# Shaping a helical minibinder against the methyltransferase RsmD

The site on RsmD posed a problem of mixed chemistry. Hydrophobic and aromatic side chains lay beside polar loops, with both acidic and basic residues around them. A binder had to cover the nonpolar surface while finding partners for the charges and backbone groups it approached.

The target was the 16S rRNA (guanine(966)-N(2))-methyltransferase RsmD from Mycoplasmatota, and the binder was a 73-residue helical protein. All structures and outcomes described here were computed, and none was measured in an experiment.

Target sequence: MKIIAGKYKNKKLISFSKNTKPTASMVLEAVFNMLYTIDGIVLDLFAGSGQYGFEALSRGASFVYFNDVDKEAYRSLLVNKSNLKLKNELKITQLDYLEALKYYRKKTLFFEIVFLDPPYQFNDEMIAELLDQVSLVSKTIVLERAKKSSVITISNKKIIKEKNYGKKKIIIYQ

Starting binder sequence: MEEGERLYRKAKRAVERLRKESSEEEMEKYMAFLNAFRKFLRTGGKENEELLREALSRLSAKAIVVFLEEMAR

Predicted starting complex, target first:
């Protein structure tokens, strides 16, 4: 896996997790093309190896919060931070996503972009709740789901993009 | 807003100056301030002003001086 564009273009990202599938570079590139400009504070809530979050840093994000409950994902994030020689451009946590959201609320954080690539086990009810909570603390939400997944609406945000890429569905709320 | 985004970019320069000597926890405070500042510049309003005041209150005097210096440039 490698960073596609920006300051860290072509730098390699490492994954120790055998249970997480990497996002295809085609999907990642398409997402960032739909977003155009990247700045401000970004959240990668189910980060894995950090493909979304590190790409955002490379493309101009001022700061990225990474979270993943998985121990090997958390380890991958730490190694990738070190390999990119990053110090205080990011914060990495290993929390359940609900505890991470509590953490951000305590800090009164508002994210320009939130990337959500939740596990397959998330059903429509869990996704709706996740979107409701995240919508309160974000400007733009990027949701990655399986292609066959339902499209869930949020009362305070519009769907501005909805596209399929292979077996994936990308929905952008704003 | 062109003026609001111009002021935001000055605040970003201040954060970049502060970054070299800052812990992760200090950087989170600067990010919270930048966040509140940009939101206030974009939208205004009493609630956003209160959030900005709260974020500002958490900054050290040293950090405030750096922000003021960049604003004056």
């Amino acid at each position: 896996m490698k960073i596609i564009a920006g300051k860290y273009k072509n730098k390699k990202l490492i994954s120790f997790s055998k249970n997480t599938k990497p996002t295809a570079s085609m999907v990642l590139e398409a997402v960032f093309n739909m977003l155009y400009t990247i700045d401000g504070i970004v959240l990668d809530l189910f980060a894995g190896s950090g493909q979304y979050g590190f790409e955002a840093l490379s493309r101009g994000a001022s700061f990225v919060y990474f979270n993943d409950v998985d121990k090997e994902a958390y380890r991958s994030l730490l190694v990738n931070k070190s390999n990119l020689k990053l110090k205080n451009e990011l914060k990495i946590t290993q929390l359940d996503y609900l505890e991470a959201l509590k953490y951000y609320r305590k800090k009164t954080l508002f994210f320009e972009i939130v990337f959500l690539d939740p596990p397959y086990q998330f059903n429509d009810e869990m996704i709706a709740e996740l979107l409701d909570q995240v919508s309160l603390v974000s400007k733009t939400i990027v949701l990655e789901r399986a292609k066959k997944s339902s499209v869930i609406t949020i009362s305070n945000k519009k769907i501005i993009k909805e596209k399929n890429y292979g077996k994936k569905k990308i929905i952008i709320y704003q | 807003m062109e003026e609001g985004e111009r002021l935001y970019r000055k605040a970003k320069r201040a954060v970049e100056r502060l970054r070299k000597e800052s812990s992760e926890e200090e950087m989170e405070k600067y990010m919270a301030f930048l966040n509140a500042f940009r939101k206030f510049l974009r939208t205004g309003g009493k609630e956003n002003e209160e959030l900005l005041r709260e974020a500002l209150s958490r900054l050290s005097a040293k950090a405030i001086v750096v922000f003021l210096e960049e604003m004056a440039r």

In the starting model, the binder's second helix supplied most of the interface, running from the target's Tyr65 and Lys91, across Ile41, Phe63 and Phe110, to Asp39 and Glu112. The first helix and the loop after it met the target around Asn88. Each trial altered the best design so far and was compared with it.

## 1. Histidine in place of Arg19

Arg19, in the binder's first helix, hydrogen-bonded to the backbone of the target's Ser62 and Asn88 and to the Asn88 side chain, and lay against Glu89. With histidine there, computed binding went down, and the starting design was retained.

The variant could not be placed reliably on the target, so its contacts are unknown. Histidine is shorter than arginine and usually neutral, and may have been unable to reach the same backbone groups.

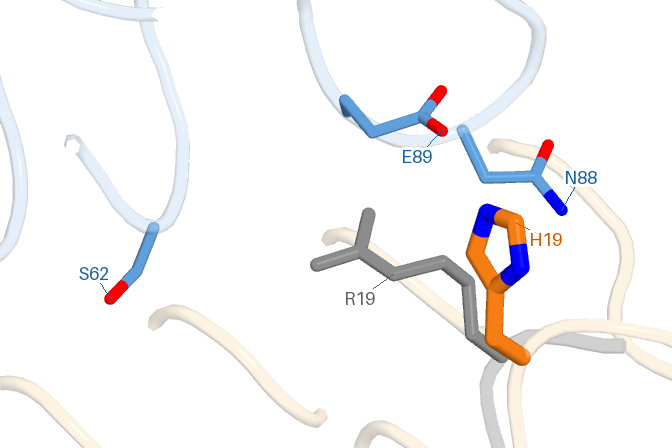
Histidine in place of binder Arg19 near Ser62, Asn88 and Glu89, with the old side chain gray, the new one orange and target residues blue, as in all the close-ups. The close-ups each come from a single predicted structure, whose polar contacts are dashed; some don't hold up in repeat predictions, and the text doesn't count them.

## 2. Glutamine in place of Ala36

Ala36, on the binder's second helix, had no lasting contact with the target. Glutamine was predicted to improve binding, and this variant became the best design so far.

Gln36 rested against the target's Thr108 and hydrogen-bonded to its backbone. Nearby, binder Lys39 met Phe110, and Arg58 bonded to the backbone of Lys106, although Glu28 lost its salt bridge to Lys107. The longer side chain probably helped by reaching a loop that alanine could not.

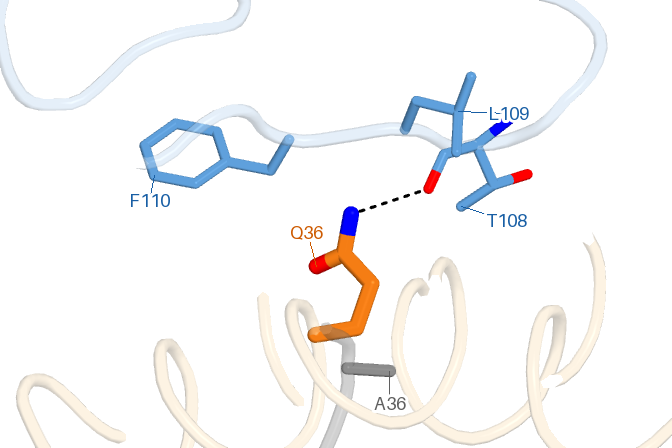
Glutamine in place of binder Ala36, beside target Thr108, Leu109 and Phe110.

## 3. Tyrosine in place of Ser22 and valine in place of Glu28

Binder Ser22, in a loop, used its backbone to hydrogen-bond to the target's Asn88. Glu28, in the second helix, hydrogen-bonded to the target's Tyr65 and Tyr103 and formed a salt bridge with Lys91. The pair of substitutions was strongly disfavored by the calculation and was dropped.

No dependable binding geometry emerged. Valine cannot replace a carboxylate's polar bonds, and tyrosine may have crowded the loop, but this trial could not separate the two effects.

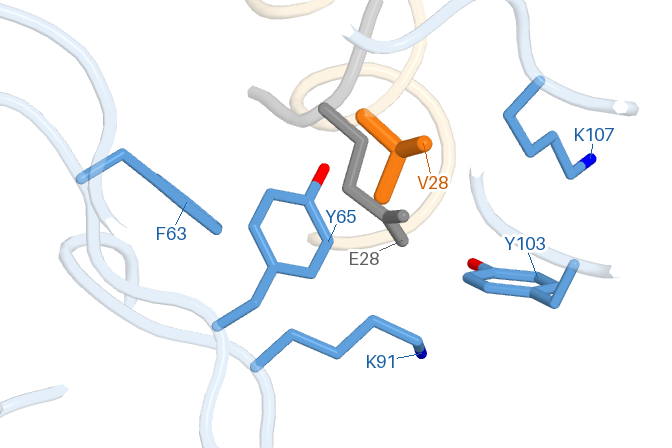
Valine in place of binder Glu28, with target Phe63, Tyr65, Lys91, Tyr103 and Lys107.

## 4. Phenylalanine in place of Glu24

Near the start of the second helix, binder Glu24 lay against the target's Lys91 and formed a salt bridge with it. Phenylalanine was expected to reduce affinity, so the glutamate stayed.

The ring only grazed the target's Leu90, and binder Arg58 lost its hydrogen bonds to Lys107 and Thr108. A charge pair had apparently been traded for a hydrophobic group with little to cover.

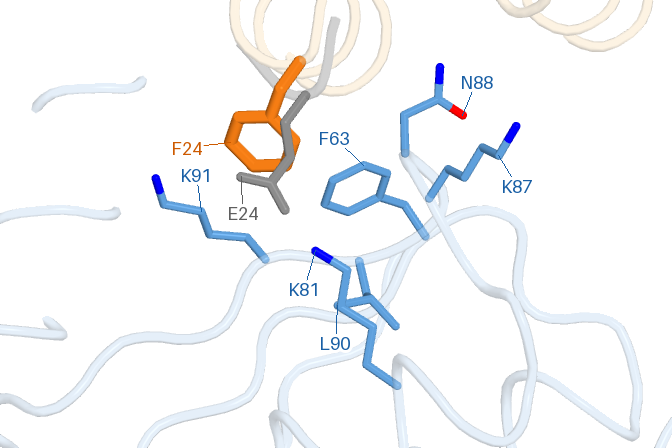
Phenylalanine in place of binder Glu24, near target Asn88, Leu90 and Lys91.

## 5. Alanine in place of Ser22

This time the binder's Ser22, whose backbone bonded to the target's Asn88, was changed alone. Computed binding was essentially unchanged, and serine was kept.

Ala22 made the same backbone hydrogen bond, suggesting that the hydroxyl was dispensable. Whether the position could accept a bulky residue remained open.

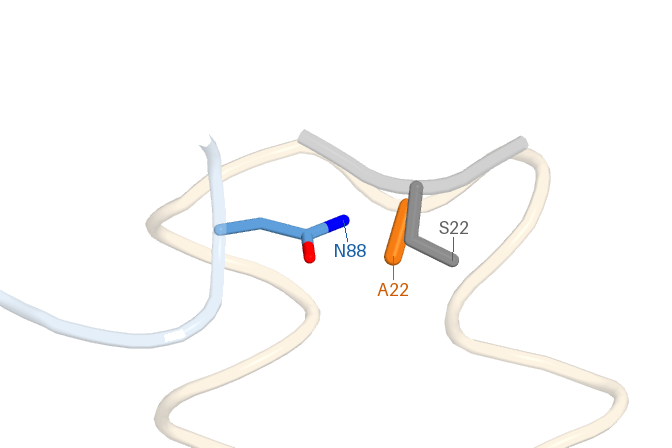
Alanine in place of binder Ser22, next to target Asn88.

## 6. Tyrosine in place of Arg38

Arg38, farther along the binder's second helix, formed salt bridges with the target's Asp39 and Glu112. Tyrosine was predicted to destabilize the complex markedly and was not adopted.

Tyr38 merely brushed Glu112. Binder Lys12 picked up a salt bridge to Asp39, while Glu24 lost its own to Lys91. The likely cost was the removal of a positive charge from between acidic residues.

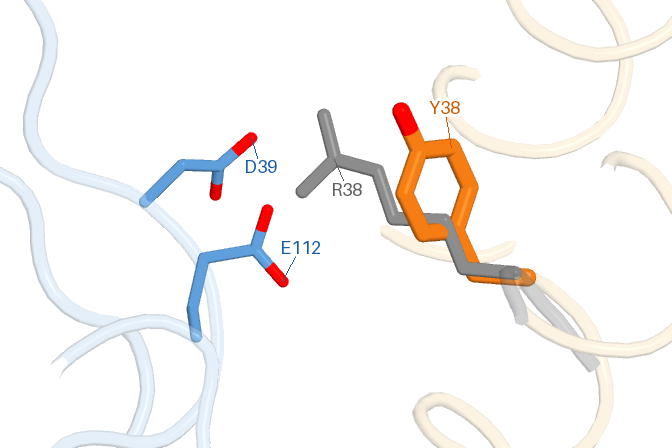
Tyrosine in place of binder Arg38, facing target Asp39 and Glu112.

## 7. Histidine in place of Arg38

The same binder arginine, paired with the target's Asp39 and Glu112, was next exchanged for a smaller ring. The calculation disfavored histidine, and Arg38 remained.

His38 made only faint contact with Glu112, and binder Lys12 again paired with Asp39. Neither ring reproduced the arginine's salt bridges, which suggested that this position needed both reach and a dependable positive charge.

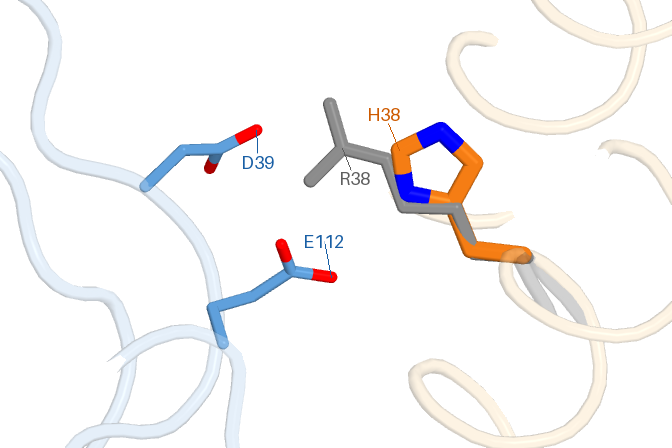
Histidine in place of binder Arg38, with target Asp39 and Glu112.

## 8. Glycine in place of Ser60

Ser60 sat in a binder loop and had no persistent partner on the target. Computed binding went up with glycine, and the substitution was carried forward.

Gly60 had no such partner either, so the contacts did not explain the gain. Glycine permits backbone angles that strain other residues, and it may have eased the loop.

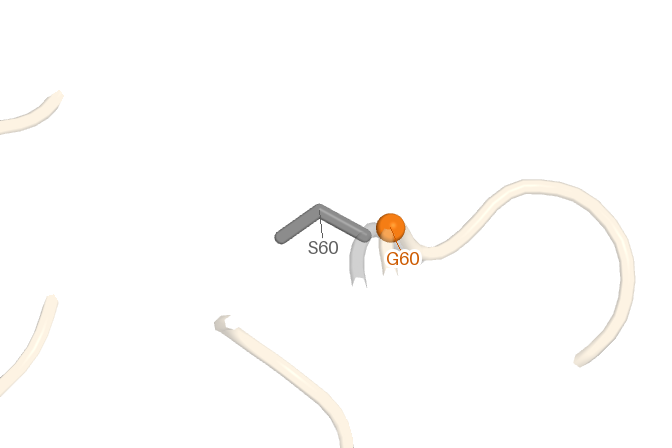
Glycine in place of binder Ser60, with no target residue close enough to be drawn.

## 9. Glutamate in place of Leu34 and serine in place of Asn35

In the middle of the binder's second helix, Leu34 made no regular contact with the target. Asn35 lay against the target's Ile41 and Phe110 and hydrogen-bonded to the Phe110 backbone. Together, the substitutions were expected to enhance affinity greatly, and both entered the best design so far.

Glu34 gained a hydrogen bond to the target's Ser62, while Ser35 preserved the asparagine's contacts with less bulk. Elsewhere, binder Lys12 paired with Asp39, and Glu28 settled against Tyr103 and Lys107. The new bond, a closer fit or both could have been responsible, since neither substitution was tested alone.

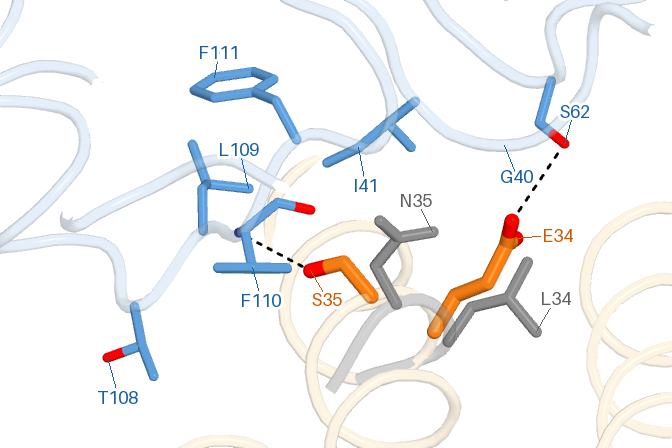
Glutamate and serine in place of binder Leu34 and Asn35, near target Ile41, Ser62 and Phe110.

## 10. Lysine in place of Glu28

By now, binder Glu28 hydrogen-bonded to the target's Tyr65 and Tyr103 and formed salt bridges with Lys91 and Lys107. Reversing its charge was predicted to impair binding severely, and the variant was set aside.

The model gave no trustworthy placement for this binder. Lysine would presumably have been repelled by the target's lysines, and it could not accept hydrogen bonds from the tyrosines. Loss of the carboxylate would also fit the result for the valine-containing variant in trial 3.

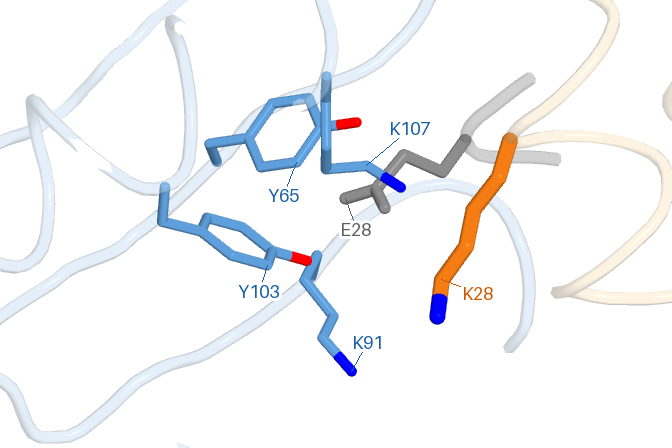
Lysine in place of binder Glu28, among target Tyr65, Lys91, Tyr103 and Lys107.

## 11. Histidine in place of Arg19 and valine in place of Arg42

Binder Arg19 still bonded to the backbone of the target's Ser62 and Asn88. Arg42, late in the second helix, formed a salt bridge with the target's Glu112 but also lay against the like-charged Lys139. Computed binding fell sharply for the double variant, which was discarded.

His19 touched Asn88 and Glu89 without hydrogen bonds, and Val42 no longer engaged the target. The binder also lost the links from Lys12 to Asp39, Glu34 to Ser62 and Glu54 to Thr108. Histidine had already been disfavored alone in an earlier design, so the share due to valine was uncertain.

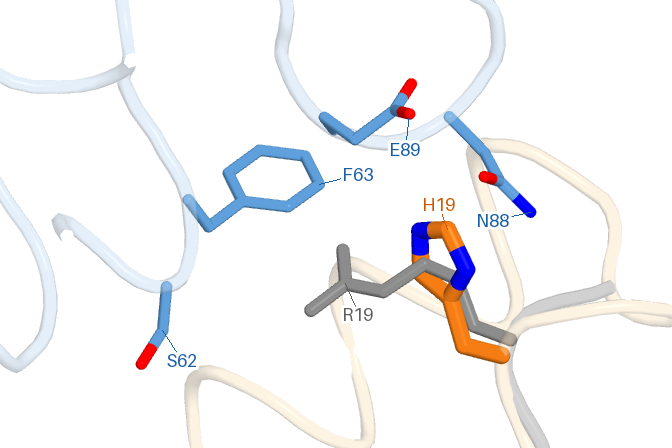
Histidine in place of binder Arg19, beside target Ser62, Phe63, Asn88 and Glu89.

## 12. Isoleucine in place of Gln36 and lysine in place of Glu54

Both binder residues hydrogen-bonded to the target's Thr108, Gln36 to its backbone and Glu54 from the third helix. The calculation rated the variant about level with the best design so far, which stayed as it was.

Ile36 still leaned on Thr108, and Lys54 only skimmed it. The lost hydrogen bonds therefore seemed inessential, and simple contact may explain the earlier benefit of glutamine over alanine. Opposing effects of the two substitutions could not be excluded.

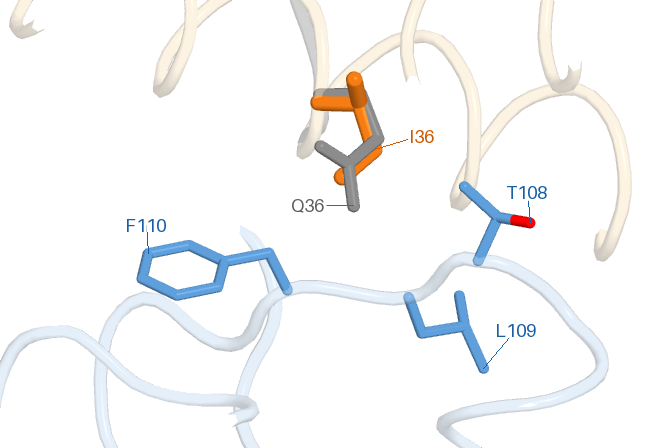
Isoleucine in place of binder Gln36, near target Thr108, Leu109 and Phe110.

## 13. Arginine in place of Lys39

Lys39, on the binder's second helix, lay along the target's Phe110. Arginine made no appreciable difference to predicted affinity and was not taken up.

Arg39 kept the same contact. Both residues have a long aliphatic stem, which was probably all that the ring required.

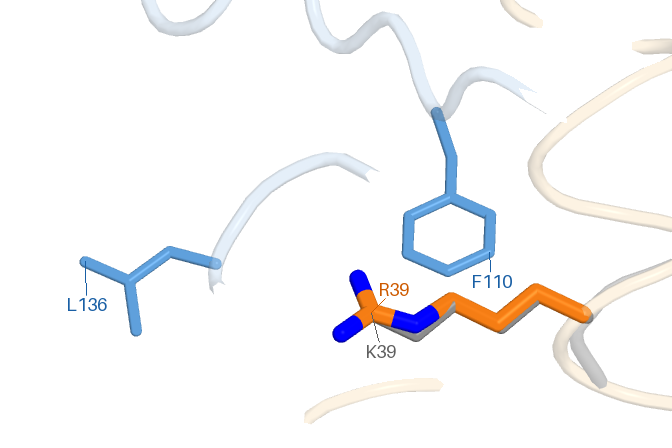
Arginine in place of binder Lys39, with target Phe110 and Leu136.

## 14. Glycine in place of Ser35

Binder Ser35 touched the target's Ile41 and Phe110 and hydrogen-bonded to the Phe110 backbone. With glycine, computed binding held roughly steady, and serine stayed in the design.

Gly35 had only marginal contact with those residues, but neighboring binder Glu34 now met Ile41. The serine's bond thus appeared dispensable, perhaps because a small residue let the helix lie close to the target.

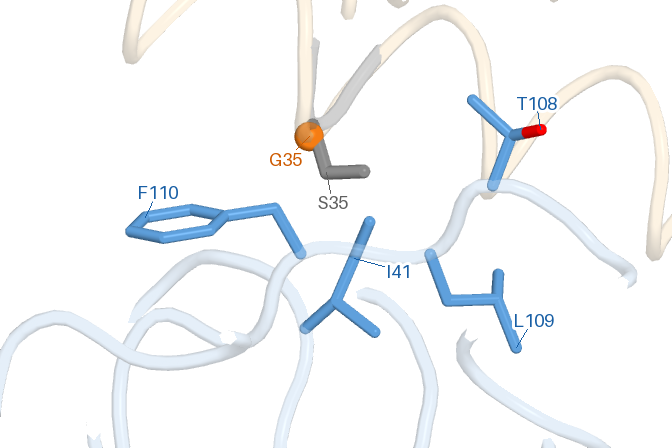
Glycine in place of binder Ser35, near target Ile41, Thr108 and Phe110.

## 15. Tyrosine in place of Arg19

Binder Arg19, with its bonds to the backbone of the target's Ser62 and Asn88, was exchanged for a large aromatic residue. Tyrosine was expected to reduce affinity substantially and was rejected.

Tyr19 kept the bond from its own backbone to Asn88 and gained one to Glu89, but lost those to the target's backbone. Binder Lys12 also parted from Asp39, and Ser35 from Ile41. As with histidine, a ring seemed a poor substitute for arginine's flexible reach and hydrogen-bond donors.

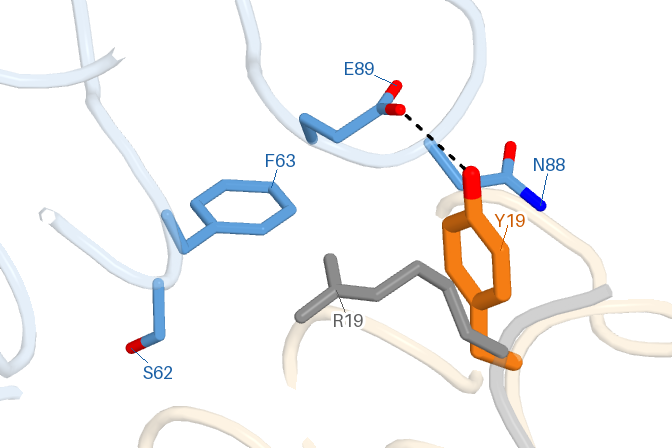
Tyrosine in place of binder Arg19, with target Ser62, Phe63, Asn88 and Glu89.

## The final design and what the site asks of a binder

The best design overall came from trial 9 and differed from the start by Glu34, Ser35, Gln36 and Gly60. It was predicted to bind far better than the starting design, with a confidently modelled interface.

Final binder sequence: MEEGERLYRKAKRAVERLRKESSEEEMEKYMAFESQFRKFLRTGGKENEELLREALSRLGAKAIVVFLEEMAR

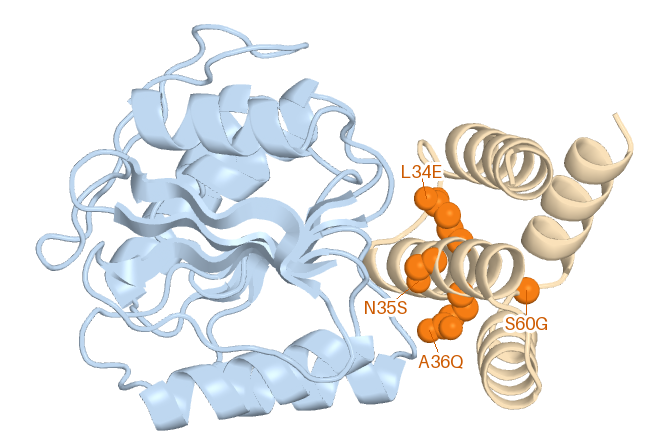
The whole final complex, with the target pale blue, the binder pale orange and the side chains that differ from the start as orange spheres.

The predictions favored a binder held by well-placed charged residues. These were arginine at 19 for the backbone of the target's Ser62 and Asn88, glutamate at 28 for Tyr65, Tyr103, Lys91 and Lys107, and arginine at 38 for Asp39 and Glu112. Glutamate at 24, near Lys91, was also preferred to phenylalanine. Between these anchors, binder Met27 and Met31 covered the target's Phe63 and Ile41, although neither methionine was varied.

The calculations also favored glutamate at binder position 34 together with a small residue at 35, a side chain at 36 long enough to reach the target's Thr108, and glycine at 60. They tolerated alanine at 22 and either lysine or arginine at 39. They argued against rings at 19, 24 and 38, and against a positive charge at 28.